# Fitting a nanobody to the helices of YfcL

How does a binder grip a surface that is oily in one place and charged right beside it? That was the problem posed by the YfcL protein from Catenovulum, whose largely helical site mixed aromatic rings with acidic side chains, which are costly to bury without a partner. Every verdict on binding here came from predicted structures, and nothing was measured.

The target sequence: MQQAQEFLDEIENKLDALVANADEDTLFTSGYLRGHIMLAAGYLENDNKMTIDNIISATNDSLEKAIAAGELSDEDQVLVKSLWASLL

The starting nanobody: QVQLQESGGGLVQAGGSLRLSCAVSGSDYIFWRMDWYRQAPGKQRELVASLYRRGSTSYADSVKGRFTITRDNAKNTVYLQMNSLKPEDTAVYYCHAGPMPALNYVPGDEYWGQGTQVTVSS

Structure prediction before any mutation:
């Protein structure tokens, strides 16, 4: 759907704006989050299920799995979740 | 290309100490989690220690209080200091790194060293 692609384009624009003069925390969190969003969107596009709600849900699931696997420190979990919330 | 090279393994008497090194090349992997794993003969590879980008750490219960993971960012090197070694610590030790987010991050990417043998005699 065009609406879902516009949603992704706006997220990319917001993330690109953040990295222009980013400190290390912002550079890490934006790159990490971007990877999860774009992978989730890619799978949804391949299945013809790309909607805004599905992108959000799949991204949440992807982040929760990564957190459960111990990929992020407690501090980075807070930073990633806060950034994600700000994009929605 | 990220490459991890372990060194510092060898034969040591029970109760002794050893320091393993993992040199990281090909990327600025200071942003990501670095780990040490080990694998004893006939056993599954197990996580021993983790160091997160901001310096927090975690350890397997079997090594808490005896092993310390640290990093020297100037040398792009991660260390595992192993004290009070026991024969059950005998294993091949592997350095492991998660992906770097700033360079086309793909969830689940990881990198492994080739391993260094640690043998603890009684």
């Amino acid at each position: 759907m065009q609406q879902a692609q516009e949603f992704l384009d706006e997220i990319e624009n917001k993330l690109d704006a953040l990295v222009a003069n980013a400190d290390e925390d912002t550079l890490f969190t934006s790159g990490y989050l971007r990877g999860h969003i774009m992978l989730a969107a890619g799978y949804l596009e391949n299945d013809n299920k790309m909607t805004i709600d599905n992108i959000i849900s799949a991204t949440n699931d992807s982040l929760e799995k990564a957190i459960a696997a111990g990929e992020l420190s407690d501090e980075d979990q807070v930073l990633v979740k806060s950034l994600w919330a700000s994009l929605l | 290309q990220v490459q991890l090279q372990e060194s510092g393994g060898g034969l040591v008497q029970a109760g002794g100490s050893l320091r393993l090194s993992c040199a990281v090349s090909g990327s600025d992997y200071i942003f990501w989690r670095m780990d040490w794993y080990r694998q004893a003969p006939g056993k599954q590879r197990e996580l021993v220690a983790s160091l997160y980008r901001r310096g927090s750490t975690s350890y397997a219960d079997s090594v808490k209080g005896r092993f310390t993971i640290t990093r020297d960012n100037a040398k792009n090197t991660v260390y595992l200091q192993m004290n009070s070694l026991k024969p059950e610590d005998t294993a091949v030790y592997y350095c492991h790194a998660g992906p770097m987010p700033a360079l086309n991050y793909v969830p689940g990417d990881e990198y492994w060293g080739q391993g260094t043998q640690v043998t603890v005699s009684s």

Numbering ran sequentially along each chain, with no antibody scheme. A script chose the replacements, always in the binder, and each variant was built on the current lead and compared with it.

## D28G/R54K/P101S

We began with binder D28, which had no steady contact, R54 in CDR2, salt-bridged to target D25, and P101 in CDR3, resting on target F28 and Y32. In this binder, the replacements were predicted to boost binding, and all were carried forward.

K54 paired with target D25 and E75, S101 grazed target G31, and G28 stayed clear. Binder M100 gained target F28, and binder R53 reached target E24. Better charge pairing and repacking may both have helped.

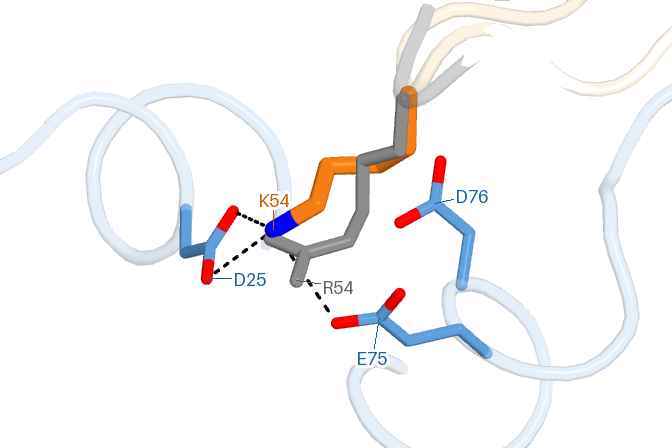
R54K near target D25, E75 and D76, with the old side chain gray, the new one orange and target residues blue. In every panel, a dashed line is a polar contact in that particular model; some don't hold up in repeat predictions, and the text doesn't count them.

## Y52D/A102S/Y105R

Binder Y52 hydrogen-bonded to the target's G70 backbone and lay along its E71, L72 and S73. In CDR3, A102 brushed target L27 and G31, and Y105 leaned on target Y32. If tested, this variant would be expected to finish far behind the current lead.

No reliable pose emerged. Losing aromatic packing and adding a carboxylate near target E71 were plausible causes.

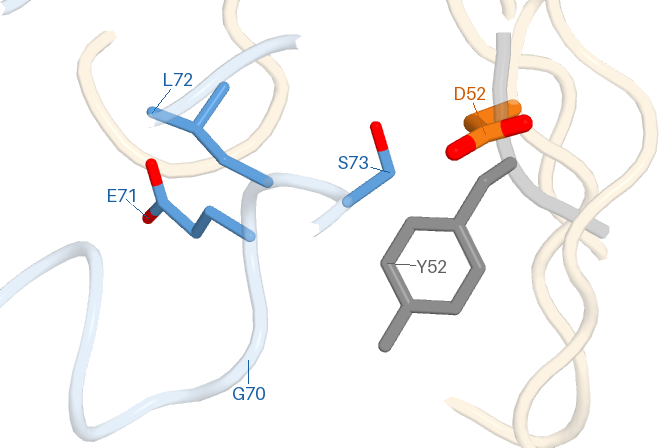
Y52D beside target G70, E71, L72 and S73.

## W32Y/K54F

W32, in CDR1, sat against target F28 and E71, while K54 paired with target D25 and E75. The variant showed greatly reduced binding in the prediction.

It could not be placed with confidence. Phenylalanine cannot form salt bridges, which made K54F a suspect, though not a proven one.

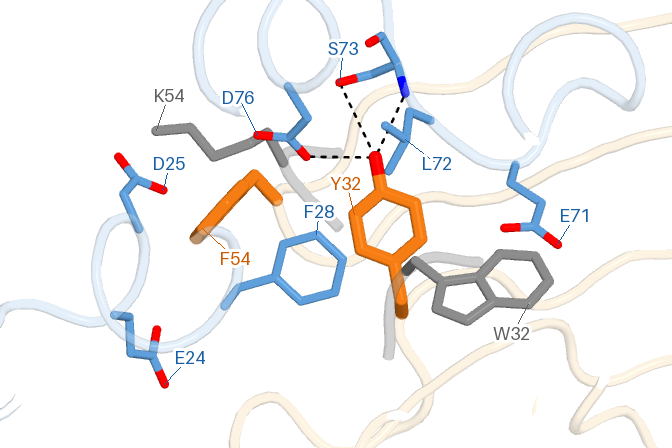
W32Y/K54F with target D25, F28, E71 and D76.

## Y52K/R53L/S101N

Binder Y52 lined the target's G70 loop, and S101 skimmed target G31. Between them in sequence, R53 bridged target E24, D25 and D76 and touched F28. Our calculations predicted much weaker binding.

Again there was no trustworthy pose. Leucine could not balance that acidic cluster, and lysine probably substituted poorly for a flat ring.

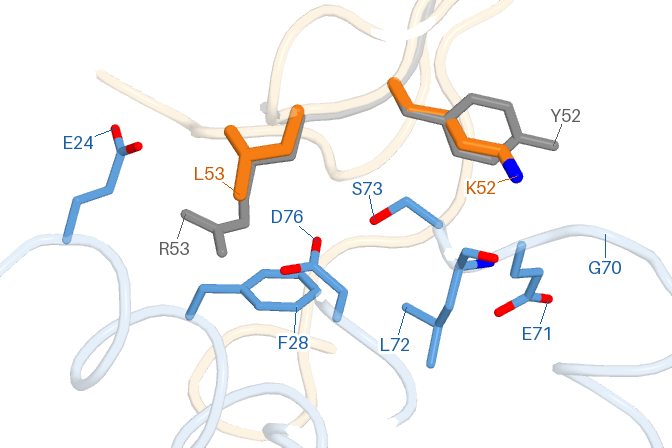
Y52K/R53L laid onto the earlier pose, near target E24, G70, E71 and D76.

## W32F/M100V/P107G

Binder W32 touched target F28 and E71, M100 covered target F28, G31 and Y32, and P107 lay on target G35, H36 and L39. This one was a drop: it was predicted to bind worse.

F32 found target F28, Y32, L72 and D76, but neither V100 nor G107 held a steady contact. Lost CDR3 packing probably outweighed what the new ring offered.

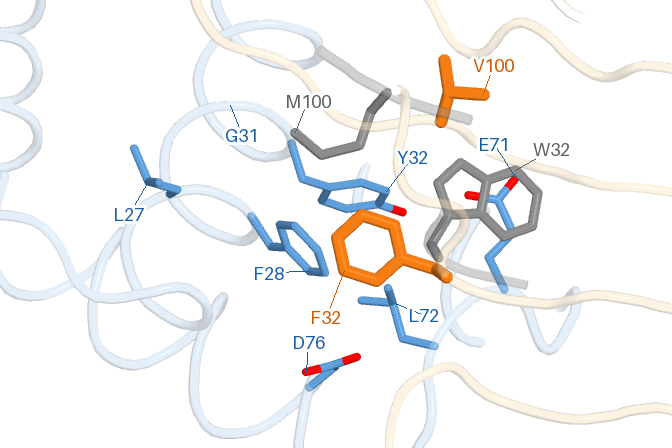
W32F/M100V among target F28, G31, Y32 and L72.

## M100V/A102V/Y105G

Within CDR3, M100 and Y105 both touched target Y32, and A102 lightly met target L27 and G31. Together, the replacements reduced predicted binding.

Neither valine engaged steadily. G105 made a backbone hydrogen bond to target R34, but binder P107 lost target L39, suggesting that the loop had loosened.

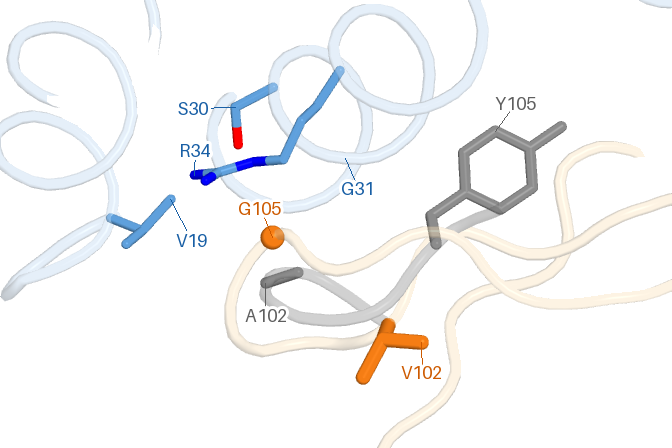
Y105G/A102V near target S30, G31 and R34, with the old binder laid onto the new pose.

## W32Y/M100V

Binder W32 still met target F28 and E71, and M100 still covered target F28, G31 and Y32. In a test, this pair would be expected to come out ahead, so it became the current lead.

Binder Y32 added the target's Y32 to its packing, V100 retained methionine's partners, and binder I30 gained target E24. Both replacements had appeared in losing variants, so their value apparently depended on their company. This also deepened the suspicion of K54F.

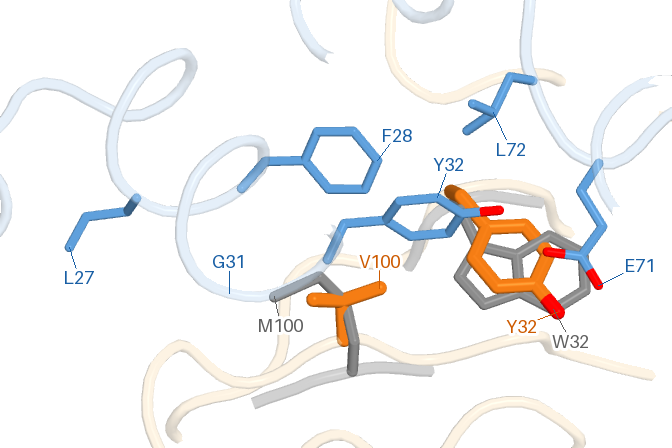
M100V/W32Y against target F28, G31, Y32 and E71.

## V106G/P107N/G108L

Of these CDR3 neighbors, only P107 was steadily engaged, on target G35, H36 and L39. The modelled variant showed sharply reduced binding.

L108 reached target Y32, G35 and H36, but N107 held nothing and G106 only skimmed the helix. Binder I30 and R53 lost target E24. Proline's rigid, nonpolar ring may have supported the wider interface.

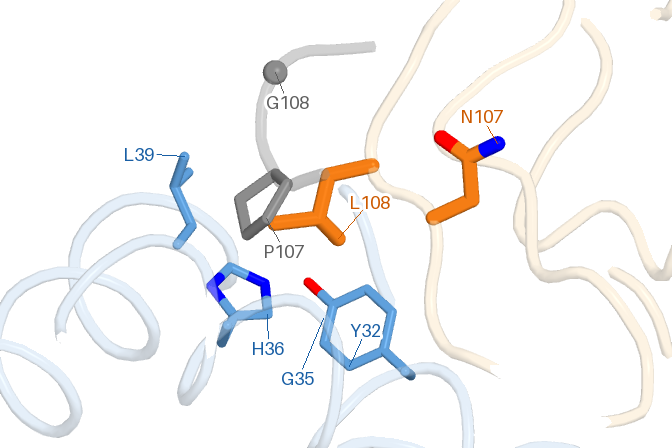
P107N/G108L by target Y32, G35, H36 and L39, with the old binder laid onto the new pose.

## A102L/Y105G/V106G

The backbone of binder A102 now hydrogen-bonded to target R34, Y105 rested on target Y32, and V106 had no steady partner. Our screen predicted a large loss of binding.

The hydrogen bond and the ring's packing vanished, leaving glancing contacts. Adjacent glycines may also have made the loop too flexible.

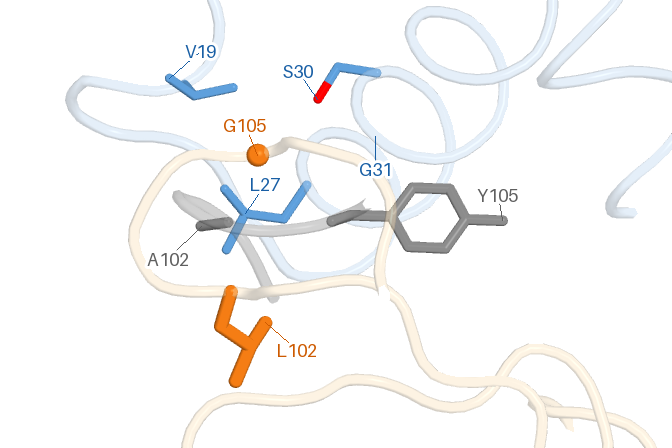
Y105G/A102L near target L27, S30 and G31, with the old binder laid onto the new pose.

## S58N/Y105G/V106G

S58, in CDR2, and V106 had no steady contacts, whereas Y105 touched target Y32. The verdict was a drop, with far worse predicted binding.

N58 stayed clear, and the glycines merely brushed target G35 and L39. Binder P107 lost target G35, consistent with a loop that had lost support.

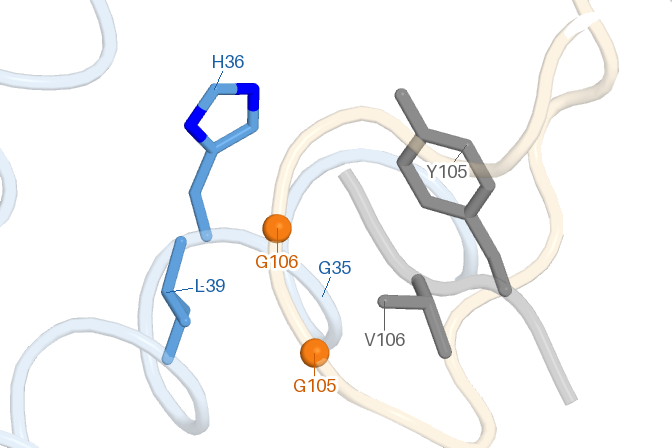
Y105G/V106G near target G35, H36 and L39, with the old binder laid onto the new pose.

## S58N/G98L/V106G

None of these binder residues, including G98 near the base of CDR3, steadily touched the target. Here the replacements were predicted to boost binding, and they entered the current lead.

L98 just reached target E71, while N58 and G106 stayed clear. Binder Y32 gained a hydrogen bond to target E71 and packing on L72, and binder R53 packed on target D76 again. The benefit seemed indirect, and no replacement could be credited alone.

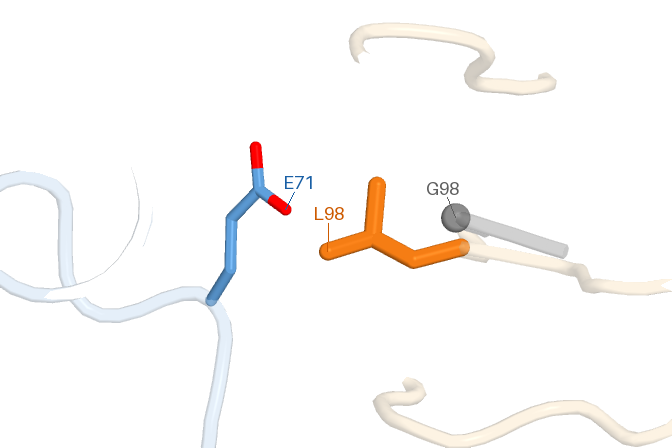
G98L beside target E71.

## R33K/R53K

R33, in CDR1, hydrogen-bonded to the target's G70 backbone, and R53 bridged target E24, D25 and D76. If tested, the lysine pair would be expected to fall far behind.

The pose shifted. K33 lay against target E71 without the old hydrogen bond, and K53 bridged only target E24. Charge was conserved, so arginine's broad hydrogen-bonding head probably mattered.

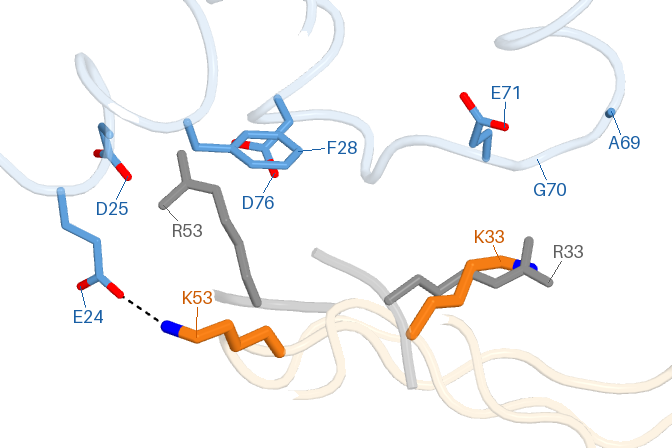
R53K/R33K with target E24, D25, G70, E71 and D76.

## N104G/Y105G/G108L

Binder Y105 now lay over target G31 and G35, while N104 and G108 had no steady partners. The variant showed essentially unchanged predicted binding, and the current lead stayed.

The new glycines grazed target R34. L108 covered target Y32, G35 and H36, perhaps offsetting the missing ring and the contacts that binder P107 lost.

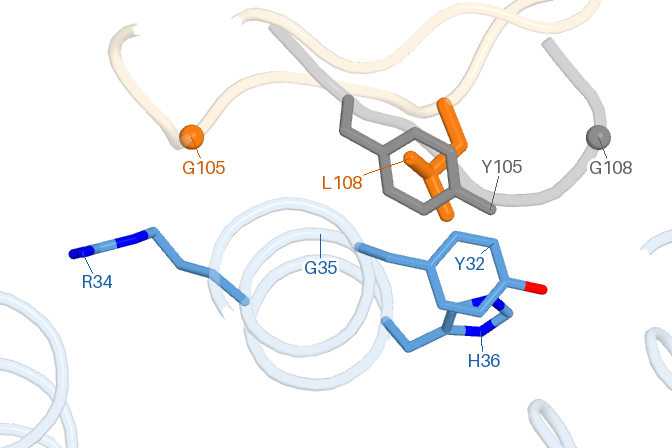
Y105G/G108L by target Y32, R34, G35 and H36, with the old binder laid onto the new pose.

## K54Y/Y105R

Binder K54 paired with target D25, and Y105 covered target G31 and G35. Our calculations predicted severely weakened binding.

No dependable pose was found. Like phenylalanine earlier, tyrosine at 54 removed a positive charge, while arginine at 105 may have been repelled by target R34.

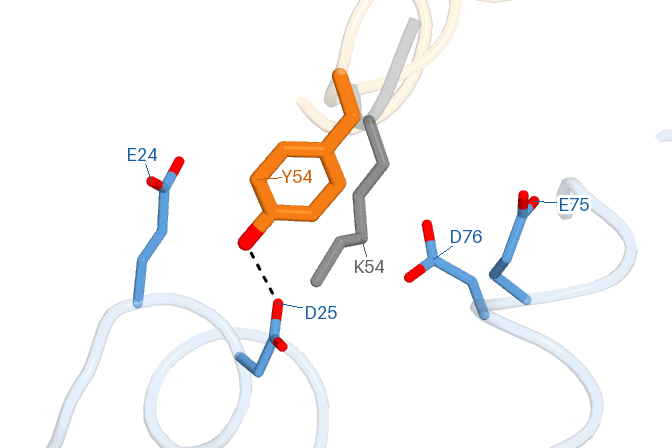
K54Y near target E24, D25, E75 and D76.

## R53N/V100I

Binder R53 held the target's acidic cluster, and V100 sat on target F28, G31 and Y32. Another drop: predicted binding was far worse.

The pose was too uncertain to read. Since even the larger methionine had fitted at 100, the short, neutral asparagine seemed the likelier cause.

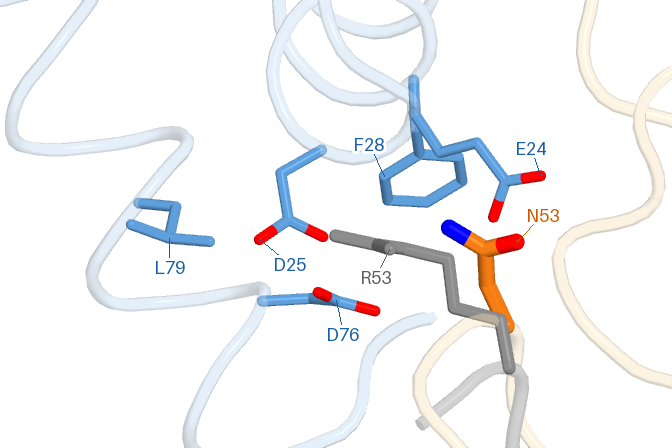
R53N near target E24, D25, F28 and D76.

## Y105G/G106A/P107A

Binder Y105 and P107 covered target G31, G35, H36 and L39, with G106 unengaged between them. In this binder, the replacements cut predicted binding heavily.

None of the new residues made steady contact, and the pose shifted, with binder Y32 moving toward target S73 and D76. Removing both rings probably released this end of the interface.

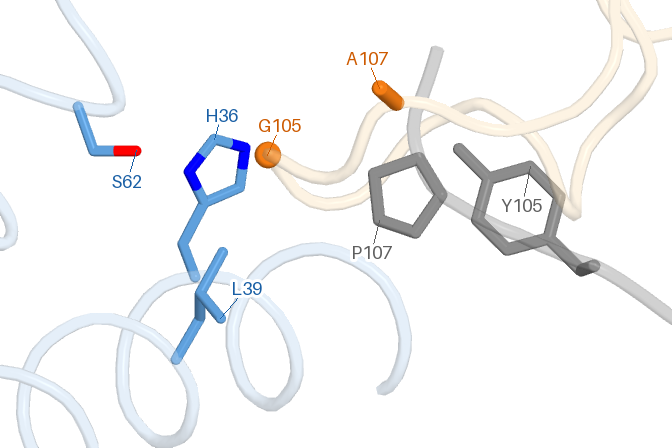
Y105G/P107A near target H36 and L39, with the old binder laid onto the new pose.

## What the target asked of a binder

The best design combined D28G/R54K/P101S, W32Y/M100V and S58N/G98L/V106G. It had a confidently modelled interface and was predicted to bind far better than the start.

Its sequence: QVQLQESGGGLVQAGGSLRLSCAVSGSGYIFYRMDWYRQAPGKQRELVASLYRKGSTNYADSVKGRFTITRDNAKNTVYLQMNSLKPEDTAVYYCHALPVSALNYGPGDEYWGQGTQVTVSS

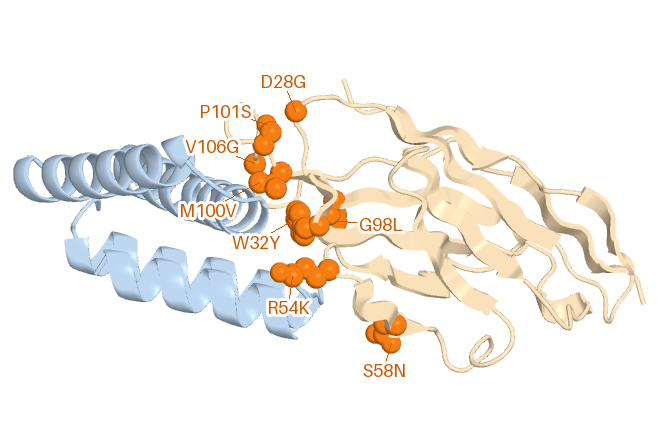
The final complex, with the target pale blue, the binder pale orange and side chains changed from the start as orange spheres.

Because replacements came in groups, lessons about single positions remained inferences. Against target E24, D25 and D76, the predictions favored arginine at binder 53, with lysine at 54 beside D25. Along the target's G70 loop, they favored binder R33 and Y52, both hydrogen-bonding to its backbone.

Around target F28, they favored nonpolar packing from binder I30 and V100, with a tyrosine at 32 that could also hydrogen-bond to target E71. Farther along the helix, they favored binder P107 on target G35, H36 and L39, with Y105 nearby.

The predictions argued against neutral residues at binder 53 or 54, charges at 52 or 105, swapping both arginines at 33 and 53 for lysine, and stripping CDR3 of its rings without supplying other packing.